Side-chain replacements in a nanobody designed against a HEAT repeat protein

The target is a HEAT repeat domain-containing protein from Spiralia.

Target sequence: MKLKRAQRREPSPENVRPSELPVRQALSLASQTEDIEVVLDLTRHPSPEVRQRALREMCPCRVKTDLSAFWQRVLEMKDDPEARVRQQVAHTLCDGAPNHMEHEVVEVLREFNRDADATVRRMVHKALVSYDRTGRWNVL

Starting nanobody, numbered sequentially along the chain: EVQLVESGGGLVQPGRSLTLSCAASGFTKTLPYMGWYRQAPGKQRELVAAISGGRTSYADSVKGRFTISRDNAKNSIYLQMNSLRPEDTALYYCAAVDSDDEDVYWGQGTQVTVSS

Predicted structure:
């Protein structure tokens, strides 16, 4: 019913990707899925709320091995045009990014320390102070 | 009533340029996020370029070759595509997100074909 405000054209049901779902369905899927490929596709949804939710609902603590595709996607999302998504990227990196990605994570945090959004800057400033003193960035 | 209309697609040789346009009409509220997506045959739809609040974002495969711009007075976005390659061949869609209810709106797409 909703989701037809601009165009009536909808993708074929059997070919609908998570990133092409109506926003409410995409949010529900983000909250329910344990499939990493679905999460990755939802991070490409045009809605910033869906992109943020896909990262938020994917807890790094649930997955221990071979999430390289997830962490690479998180790093790519540093350039998201929406501040709320970049806030979530910062949180996700500081919450559970693997130690072997230290260099890439710290470079993103330094970039975010100059972000246009004040909340992004505040979040990563705390992590960078901790990192400079103790070598740990996961303080969010 | 509410519409996104793409234009500017076509058949071009590798190395040439095209400009895509997307005009939004029928919206009573601002569209903070607008973007270009593309879908090649047999592939997933992917983000090409997006603009929100003056900030732009690009897929790695198009950085340095494509430029998104926005004319707020016309409620339109553009995609300048330079140095086109055969792998840029796809159906290009405009998308917009409504600031209030976060509904996503899609255009019907415009075909870009890059071929010798």
């Amino acid at each position: 019913m909703k989701l037809k405000r601009a165009q009536r054209r909808e993708p074929s049901p059997e070919n609908v990707r998570p990133s092409e779902l109506p926003v409410r369905q995409a949010l529900s899927l983000a909250s329910q899925t344990e499939d990493i490929e679905v999460v990755l596709d939802l991070t490409r949804h045009p809605s910033p709320e869906v992109r943020q939710r896909a990262l938020r609902e994917m807890c790094p603590c649930r997955v221990k091995t071979d999430l390289s595709a997830f962490w690479q996607r998180v790093l790519e999302m540093k350039d998201d045009p929406e501040a709320r998504v970049r806030q979530q990227v910062a949180h996700t990196l500081c919450d559970g990014a693997p130690n072997h990605m230290e260099h890439e994570v710290v470079e993103v945090l330094r970039e975010f320390n100059r972000d246009a959004d004040a909340t992004v800057r505040r979040m990563v400033h705390k992590a960078l102070v901790s990192y400079d003193r103790t070598g740990r960035w996961n303080v969010l | 009533e509410v519409q996104l209309v793409e234009s500017g697609g076509g058949l071009v040789q590798p190395g040439r340029s095209l400009t895509l346009s997307c005009a939004a009409s029928g919206f009573t509220k601002t569209l903070p996020y607008m973007g270009w997506y593309r879908q090649a045959p047999g592939k997933q739809r992917e983000l090409v370029a997006a603009i929100s609040g003056g900030r732009t974002s690009y897929a790695d495969s198009v950085k340095g070759r494509f430029t998104i711009s926005r004319d707020n007075a016309k409620n339109s976005i553009y995609l300048q595509m330079n140095s086109l390659r055969p792998e840029d061949t796809a159906l290009y869609y405009c998308a917009a997100v409504d600031s209030d209810d976060e509904d996503v709106y899609w255009g019907q797409g415009t075909q870009v074909t890059v071929s010798s």

All structures and effects on binding are computed, not measured, and may be mistaken.

1. The first round changes Arg55 to Leu in the nanobody's CDR2. The arginine forms a salt bridge with target Asp115 and lies against target Pro81 and the similarly charged Arg86. The replacement is predicted to be strongly deleterious, so the starting design remains the reference, the best design so far. The variant cannot be placed reliably on the target, possibly because a short, uncharged leucine cannot pair with Asp115.

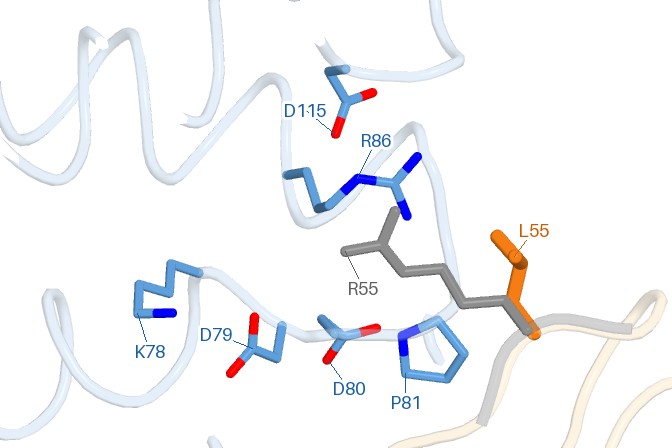
Arg55 to Leu, with the old side chain in gray, the new one in orange and target residues, including Pro81, Arg86 and Asp115, in blue. In every panel, a dashed line is a polar contact in that particular model; the text follows the consensus of the predictions, so the two can differ.

2. Ser52 to Pro replaces a CDR2 residue that touches target Pro81 and hydrogen-bonds to target Glu82. Predicted binding is much weaker, and no dependable pose emerges. Proline lacks the hydroxyl and restricts the backbone, either of which could disturb the loop's fit.

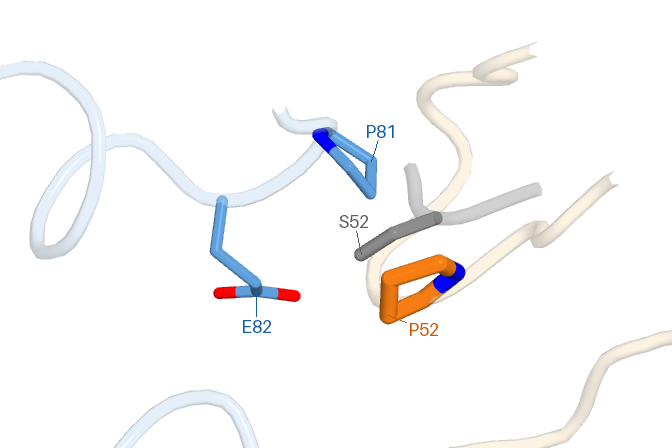
Ser52 to Pro, beside target Pro81 and Glu82.

3. This round combines Tyr33 to Val in CDR1 with Tyr105 to Val in CDR3. Tyr33 rests against target Pro46, Pro81 and Glu82, and Tyr105 against target Ala6. The variant is a far poorer predicted binder, with an uncertain position on the target. Valine probably cannot cover the surface that an aromatic ring does, although the cost cannot be divided between the two sites.

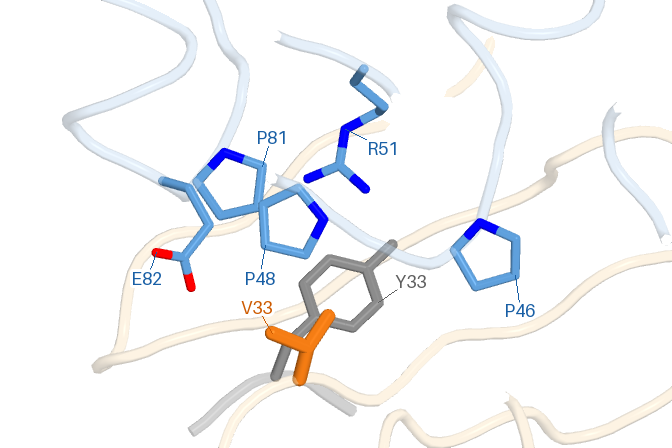
Tyr33 to Val, with target Pro46, Pro48, Arg51, Pro81 and Glu82.

4. Ser57 to Asn alters a CDR2 residue that hydrogen-bonds to the backbone of target Asp79 and contacts target Pro81. The replacement is predicted to be beneficial and enters the reference. Asn57 packs against both residues without the hydrogen bond. The nanobody also shifts, bringing its Asp101 against target Pro48 and Glu49 and taking its Glu102 away from the negative charge of Glu49. The gain may reflect this overall repositioning, since the local contacts offer no clear explanation.

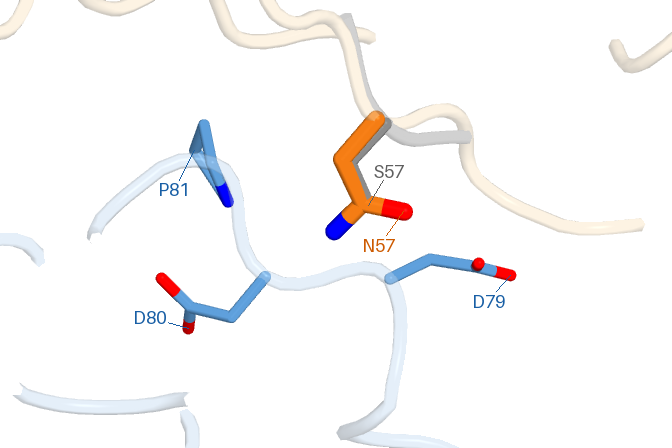
Ser57 to Asn, near target Asp79, Asp80 and Pro81.

5. Asp101 to Gly and Asp103 to Glu are made together in CDR3. Asp101 hydrogen-bonds to target Ser47 and the Glu49 backbone, packs against Pro48 and the negatively charged Glu49, and forms a salt bridge with target Arg84. Asp103 has no consistent contact. Predicted affinity is higher, and both replacements are carried forward. Gly101 only grazes target Val23, Ser47 and Glu49, while Glu103 just reaches Val23. Relief of repulsion with Glu49 may outweigh the lost interactions, but neither replacement is tested alone.

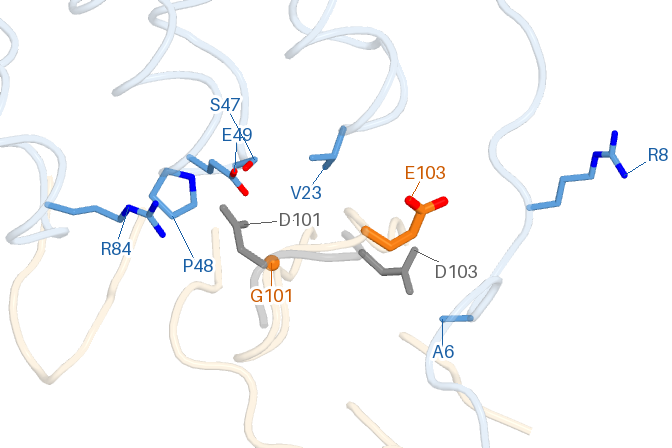
Asp101 to Gly and Asp103 to Glu, with target residues including Val23, Ser47, Glu49 and Arg84.

6. Ser52 to Val changes a serine that now lies against target Pro81 and Glu82 and still hydrogen-bonds to the latter. This is predicted to weaken binding greatly, and the model finds no convincing arrangement of the complex. Valine is only modestly larger but is branched and nonpolar, suggesting that the site needs the hydroxyl, a very small side chain, or both.

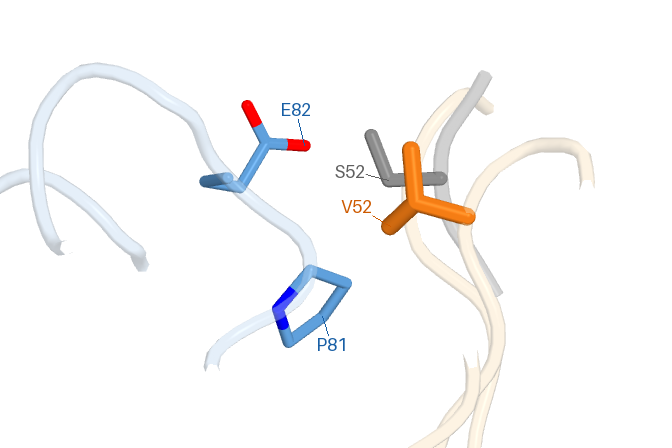
Ser52 to Val, next to target Pro81 and Glu82.

7. Tyr105 to Leu replaces a CDR3 ring that contacts target Arg5 in the current reference. Predicted affinity is much lower, with no trustworthy pose from which to read new contacts. An aliphatic side chain appears to be a poor substitute here, consistent with round 3. The tyrosine may help through contact with the target's N-terminal segment or by supporting the shape of CDR3.

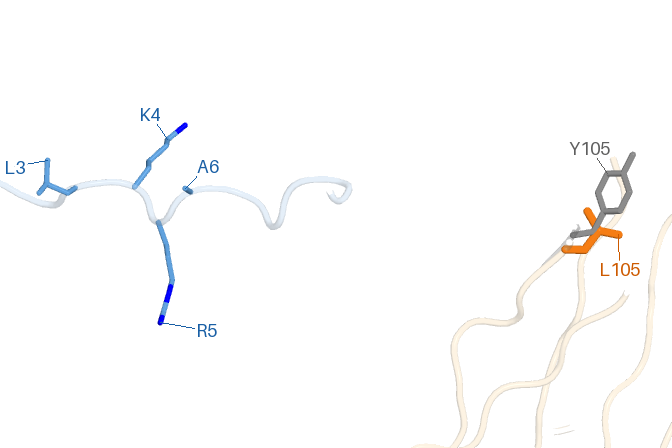
Tyr105 to Leu, alongside target Leu3, Lys4, Arg5 and Ala6.

8. Pro32 to Gly affects a CDR1 residue in only marginal contact with target Glu82. The variant is a better predicted binder and becomes the reference. Gly32 is just as peripheral, but the pose changes and the neighboring Tyr33 gains packing against target Arg51 and Glu82. Nanobody Arg55 loses a hydrogen bond to the target Asp80 backbone, and Asn57 loses contact with target Pro81. A more flexible backbone plausibly lets Tyr33 settle into a better position.

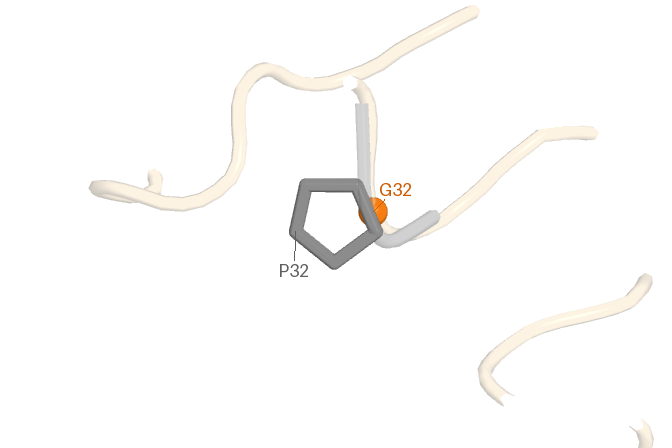
Pro32 to Gly, with no target residue near enough to be shown.

9. Arg55 to Phe replaces the side chain that contacts target Pro81 and Arg86 and pairs with target Asp115. Predicted binding is far weaker. Phe55 keeps the packing and adds target Ala116, and nanobody Asn57 regains Pro81, but the salt bridge is gone. Together with the leucine of round 1, this suggests that pairing with Asp115 is worth more than extra nonpolar contact or the removal of a positive charge near Arg86.

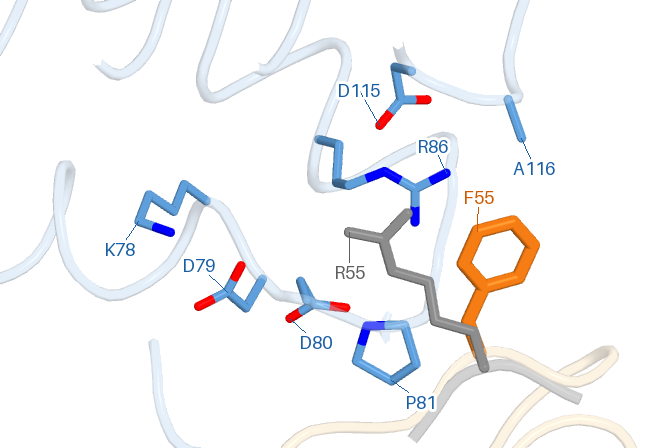
Arg55 to Phe, with target residues including Pro81, Arg86, Asp115 and Ala116.

10. Val104 to Lys changes a CDR3 residue seated on target Pro46 and Ser47. The replacement is predicted to be highly deleterious and leaves the binding mode unresolved. A long, charged side chain is probably hard to accommodate where several hydrophobic nanobody residues gather around Pro46.

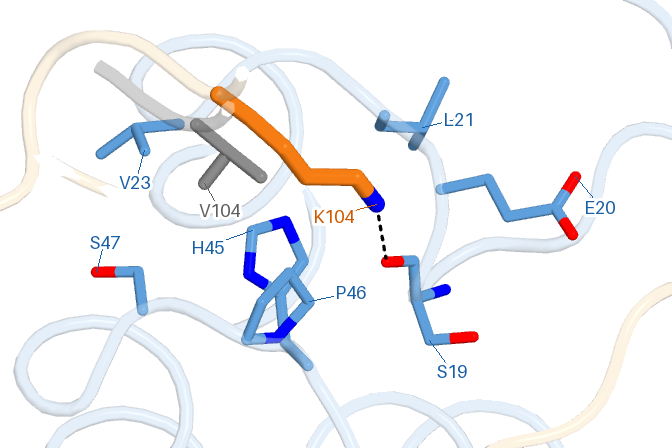
Val104 to Lys, with target residues including Glu20, Val23, Pro46 and Ser47.

11. Tyr33 to Phe is paired with Ser52 to Asp. Tyr33 contacts target Pro46, Arg51, Pro81 and Glu82, while Ser52 touches the last two and hydrogen-bonds to Glu82. The pair is predicted to weaken binding sharply, and no reliable complex is obtained. Repulsion between the new aspartate and Glu82 is a plausible cause, though loss of the tyrosine hydroxyl may contribute.

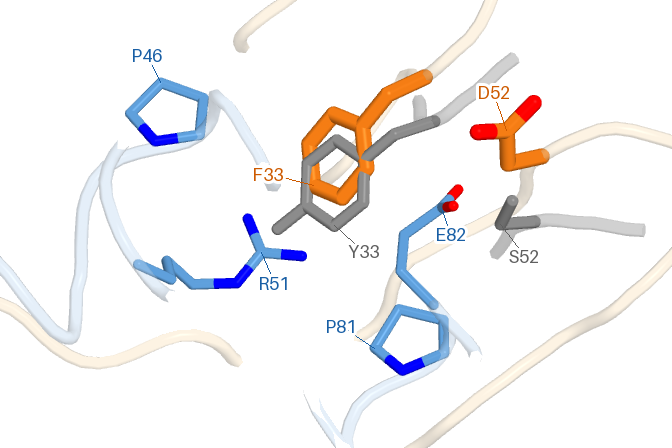
Tyr33 to Phe and Ser52 to Asp, among target Pro46, Arg51, Pro81 and Glu82.

12. Tyr33 to Phe is now combined with Thr56 to Leu in CDR2. Tyr33 has the contacts just described, and Thr56 only brushes target Asp79. The result is a poorer predicted binder. In a shifted pose, Phe33 keeps target Pro46 and Pro81 but loses Arg51 and Glu82, Leu56 has no stable contact, and nanobody Asn57 regains Pro81. The tyrosine hydroxyl may suit those two charged neighbors, although an effect of Leu56 cannot be excluded.

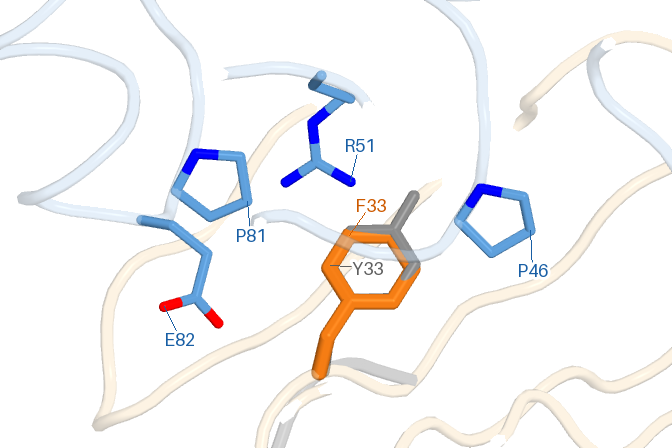
Tyr33 to Phe, with target Pro46, Arg51, Pro81 and Glu82.

13. Val97 to Ile enlarges a CDR3 side chain that lies against target Pro46 and Ser47. Predicted affinity is far lower. Ile97 retains only Ser47, and the nanobody moves: its Tyr33 loses target Arg51 and Glu82, and its Ser52 loses target Pro81. A contact from Asn57 to Pro81 and a salt bridge from nanobody Lys63 to target Asp79 do not compensate. The site seems too tight for even one more carbon.

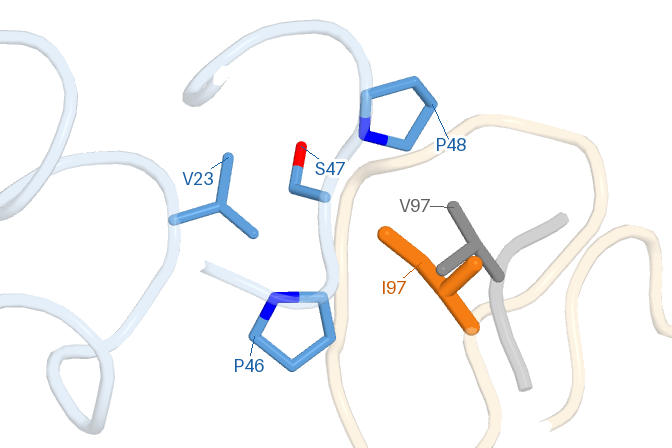
Val97 to Ile, near target Val23, Pro46, Ser47 and Pro48.

14. Ser52 to Phe puts an aromatic ring in place of the serine that contacts target Pro81 and hydrogen-bonds to target Glu82. The variant is a much poorer predicted binder and has no well-defined pose of its own. Crowding is likely, but the feature shared with proline, valine and aspartate is the absence of a hydroxyl that can donate a hydrogen bond to Glu82.

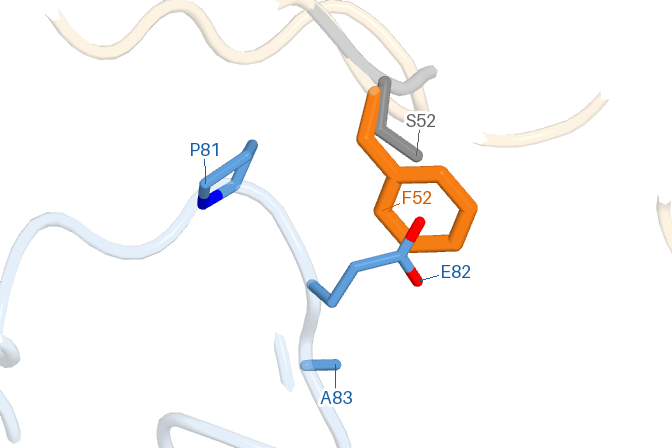
Ser52 to Phe, superimposed on the reference pose, with target Pro81, Glu82 and Ala83.

15. This round joins Tyr33 to Trp with Asn57 to Ala. Tyr33 spans target Pro46, Arg51, Pro81 and Glu82, and Asn57 rests on target Asp79. The combination is predicted to be strongly deleterious. Trp33 loses Pro81, while Ala57 touches both Asp79 and Pro81. Nanobody Tyr37 gains a hydrogen bond to the target Arg44 backbone and Ala95 reaches target Pro46, but packing of Ser52 against target Glu82 and of Val97 against target Ser47 is lost. The larger ring may unsettle its neighbors, though its effect is not separated from that of Ala57.

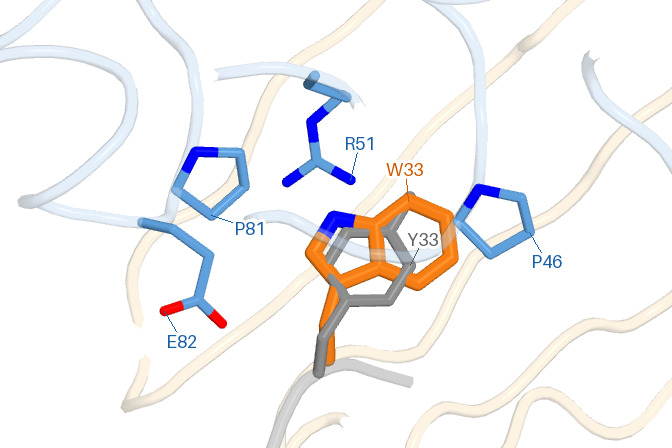
Tyr33 to Trp, beside target Pro46, Arg51, Pro81 and Glu82.

16. Gly32 to His adds a side chain at a CDR1 position that scarcely meets target Glu82. Predicted binding is weaker. His32 makes the same faint contact and nanobody Asn57 regains target Pro81, so the contacts do not account for the result. That glycine is favored over both proline and histidine points tentatively to a role for backbone freedom.

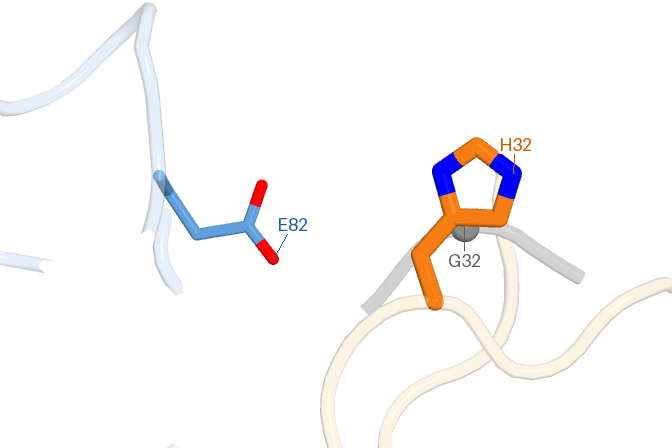
Gly32 to His, with target Glu82.

17. Asn57 to Phe accompanies Gly101 to Ser. Asn57 contacts target Asp79, and in the current reference the Gly101 backbone hydrogen-bonds to target Ser47. Predicted affinity is lower. Phe57 touches Asp79 and target Pro81, but the pose shifts, Ser101 has no lasting contact and nanobody Val97 loses Ser47. Nanobody Glu102 forms a salt bridge with target Arg84 while approaching the negative charge of target Glu49. A less favorable seating of CDR3 may be responsible, and either replacement could cause it.

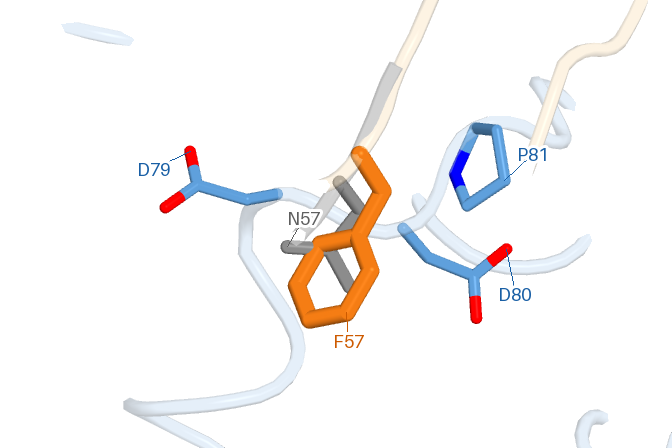
Asn57 to Phe, next to target Asp79, Asp80 and Pro81.

18. Glu103 to Tyr changes a CDR3 residue in glancing contact with target Val23. The replacement is predicted to be neutral, and the reference keeps Glu103. Tyr103 likewise only skims Val23, and nanobody Tyr33 loses its contact with target Arg51 at no evident cost. Position 103 probably lies too far toward the edge of the interface for this difference in chemistry to matter much.

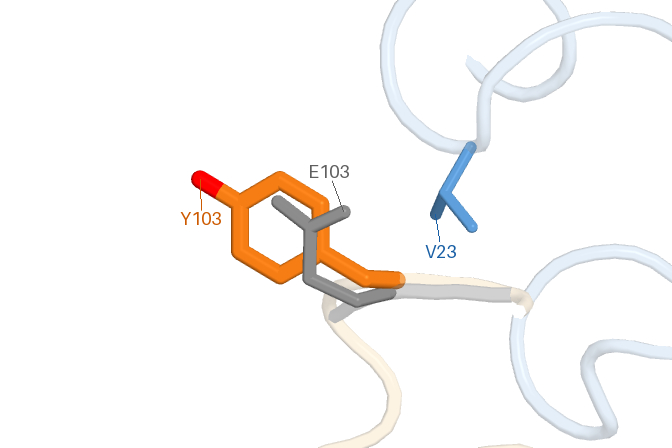
Glu103 to Tyr, near target Val23.

The best design is the reference established in round 8, which carries Pro32 to Gly, Ser57 to Asn, Asp101 to Gly and Asp103 to Glu. It is a far better predicted binder than the starting nanobody, and its interface is modelled with moderate confidence.

Final sequence: EVQLVESGGGLVQPGRSLTLSCAASGFTKTLGYMGWYRQAPGKQRELVAAISGGRTNYADSVKGRFTISRDNAKNSIYLQMNSLRPEDTALYYCAAVDSDGEEVYWGQGTQVTVSS

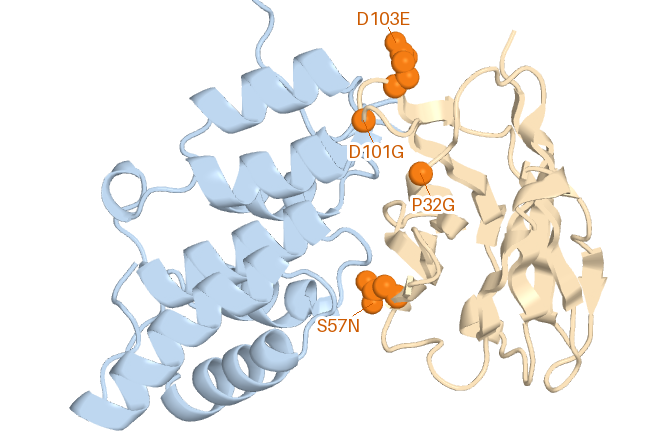
The final complex, with the target in pale blue, the nanobody in pale orange and the side chains that differ from the start as orange spheres.

The predictions favor a binder that surrounds target Pro46 with closely fitted aromatic and small hydrophobic side chains, here Tyr33, Val97, Val104 and the framework residues Tyr37 and Trp106. Both valines also meet target Ser47, and extra bulk at 97 or a long, charged side chain at 104 is strongly disfavored. Tyr33 links this patch to target Pro81 and Glu82. Every variant lacking it is a poorer predicted binder, although each also carries a second replacement.

Around this center, the predictions favor specific polar partners: a small hydroxyl-bearing serine at 52 for target Glu82, and arginine at 55 for target Asp115. Asparagine is preferred to serine at 57, beside target Asp79. In the model, framework Gln44 hydrogen-bonds to target Arg17 and framework Arg45 pairs with target Glu20, though neither position is varied.

At the margins, the predictions favor glycine at 32 and, as tested together with Glu103, glycine in place of aspartate at 101, near target Glu49. Position 103 accepts glutamate or tyrosine, whereas Tyr105 is best retained even though it is not among the final contacts. The changes to avoid, on these predictions, are those that crowd the patch around target Pro46 or trade the polar partners of target Glu82 and Asp115 for hydrophobic surface.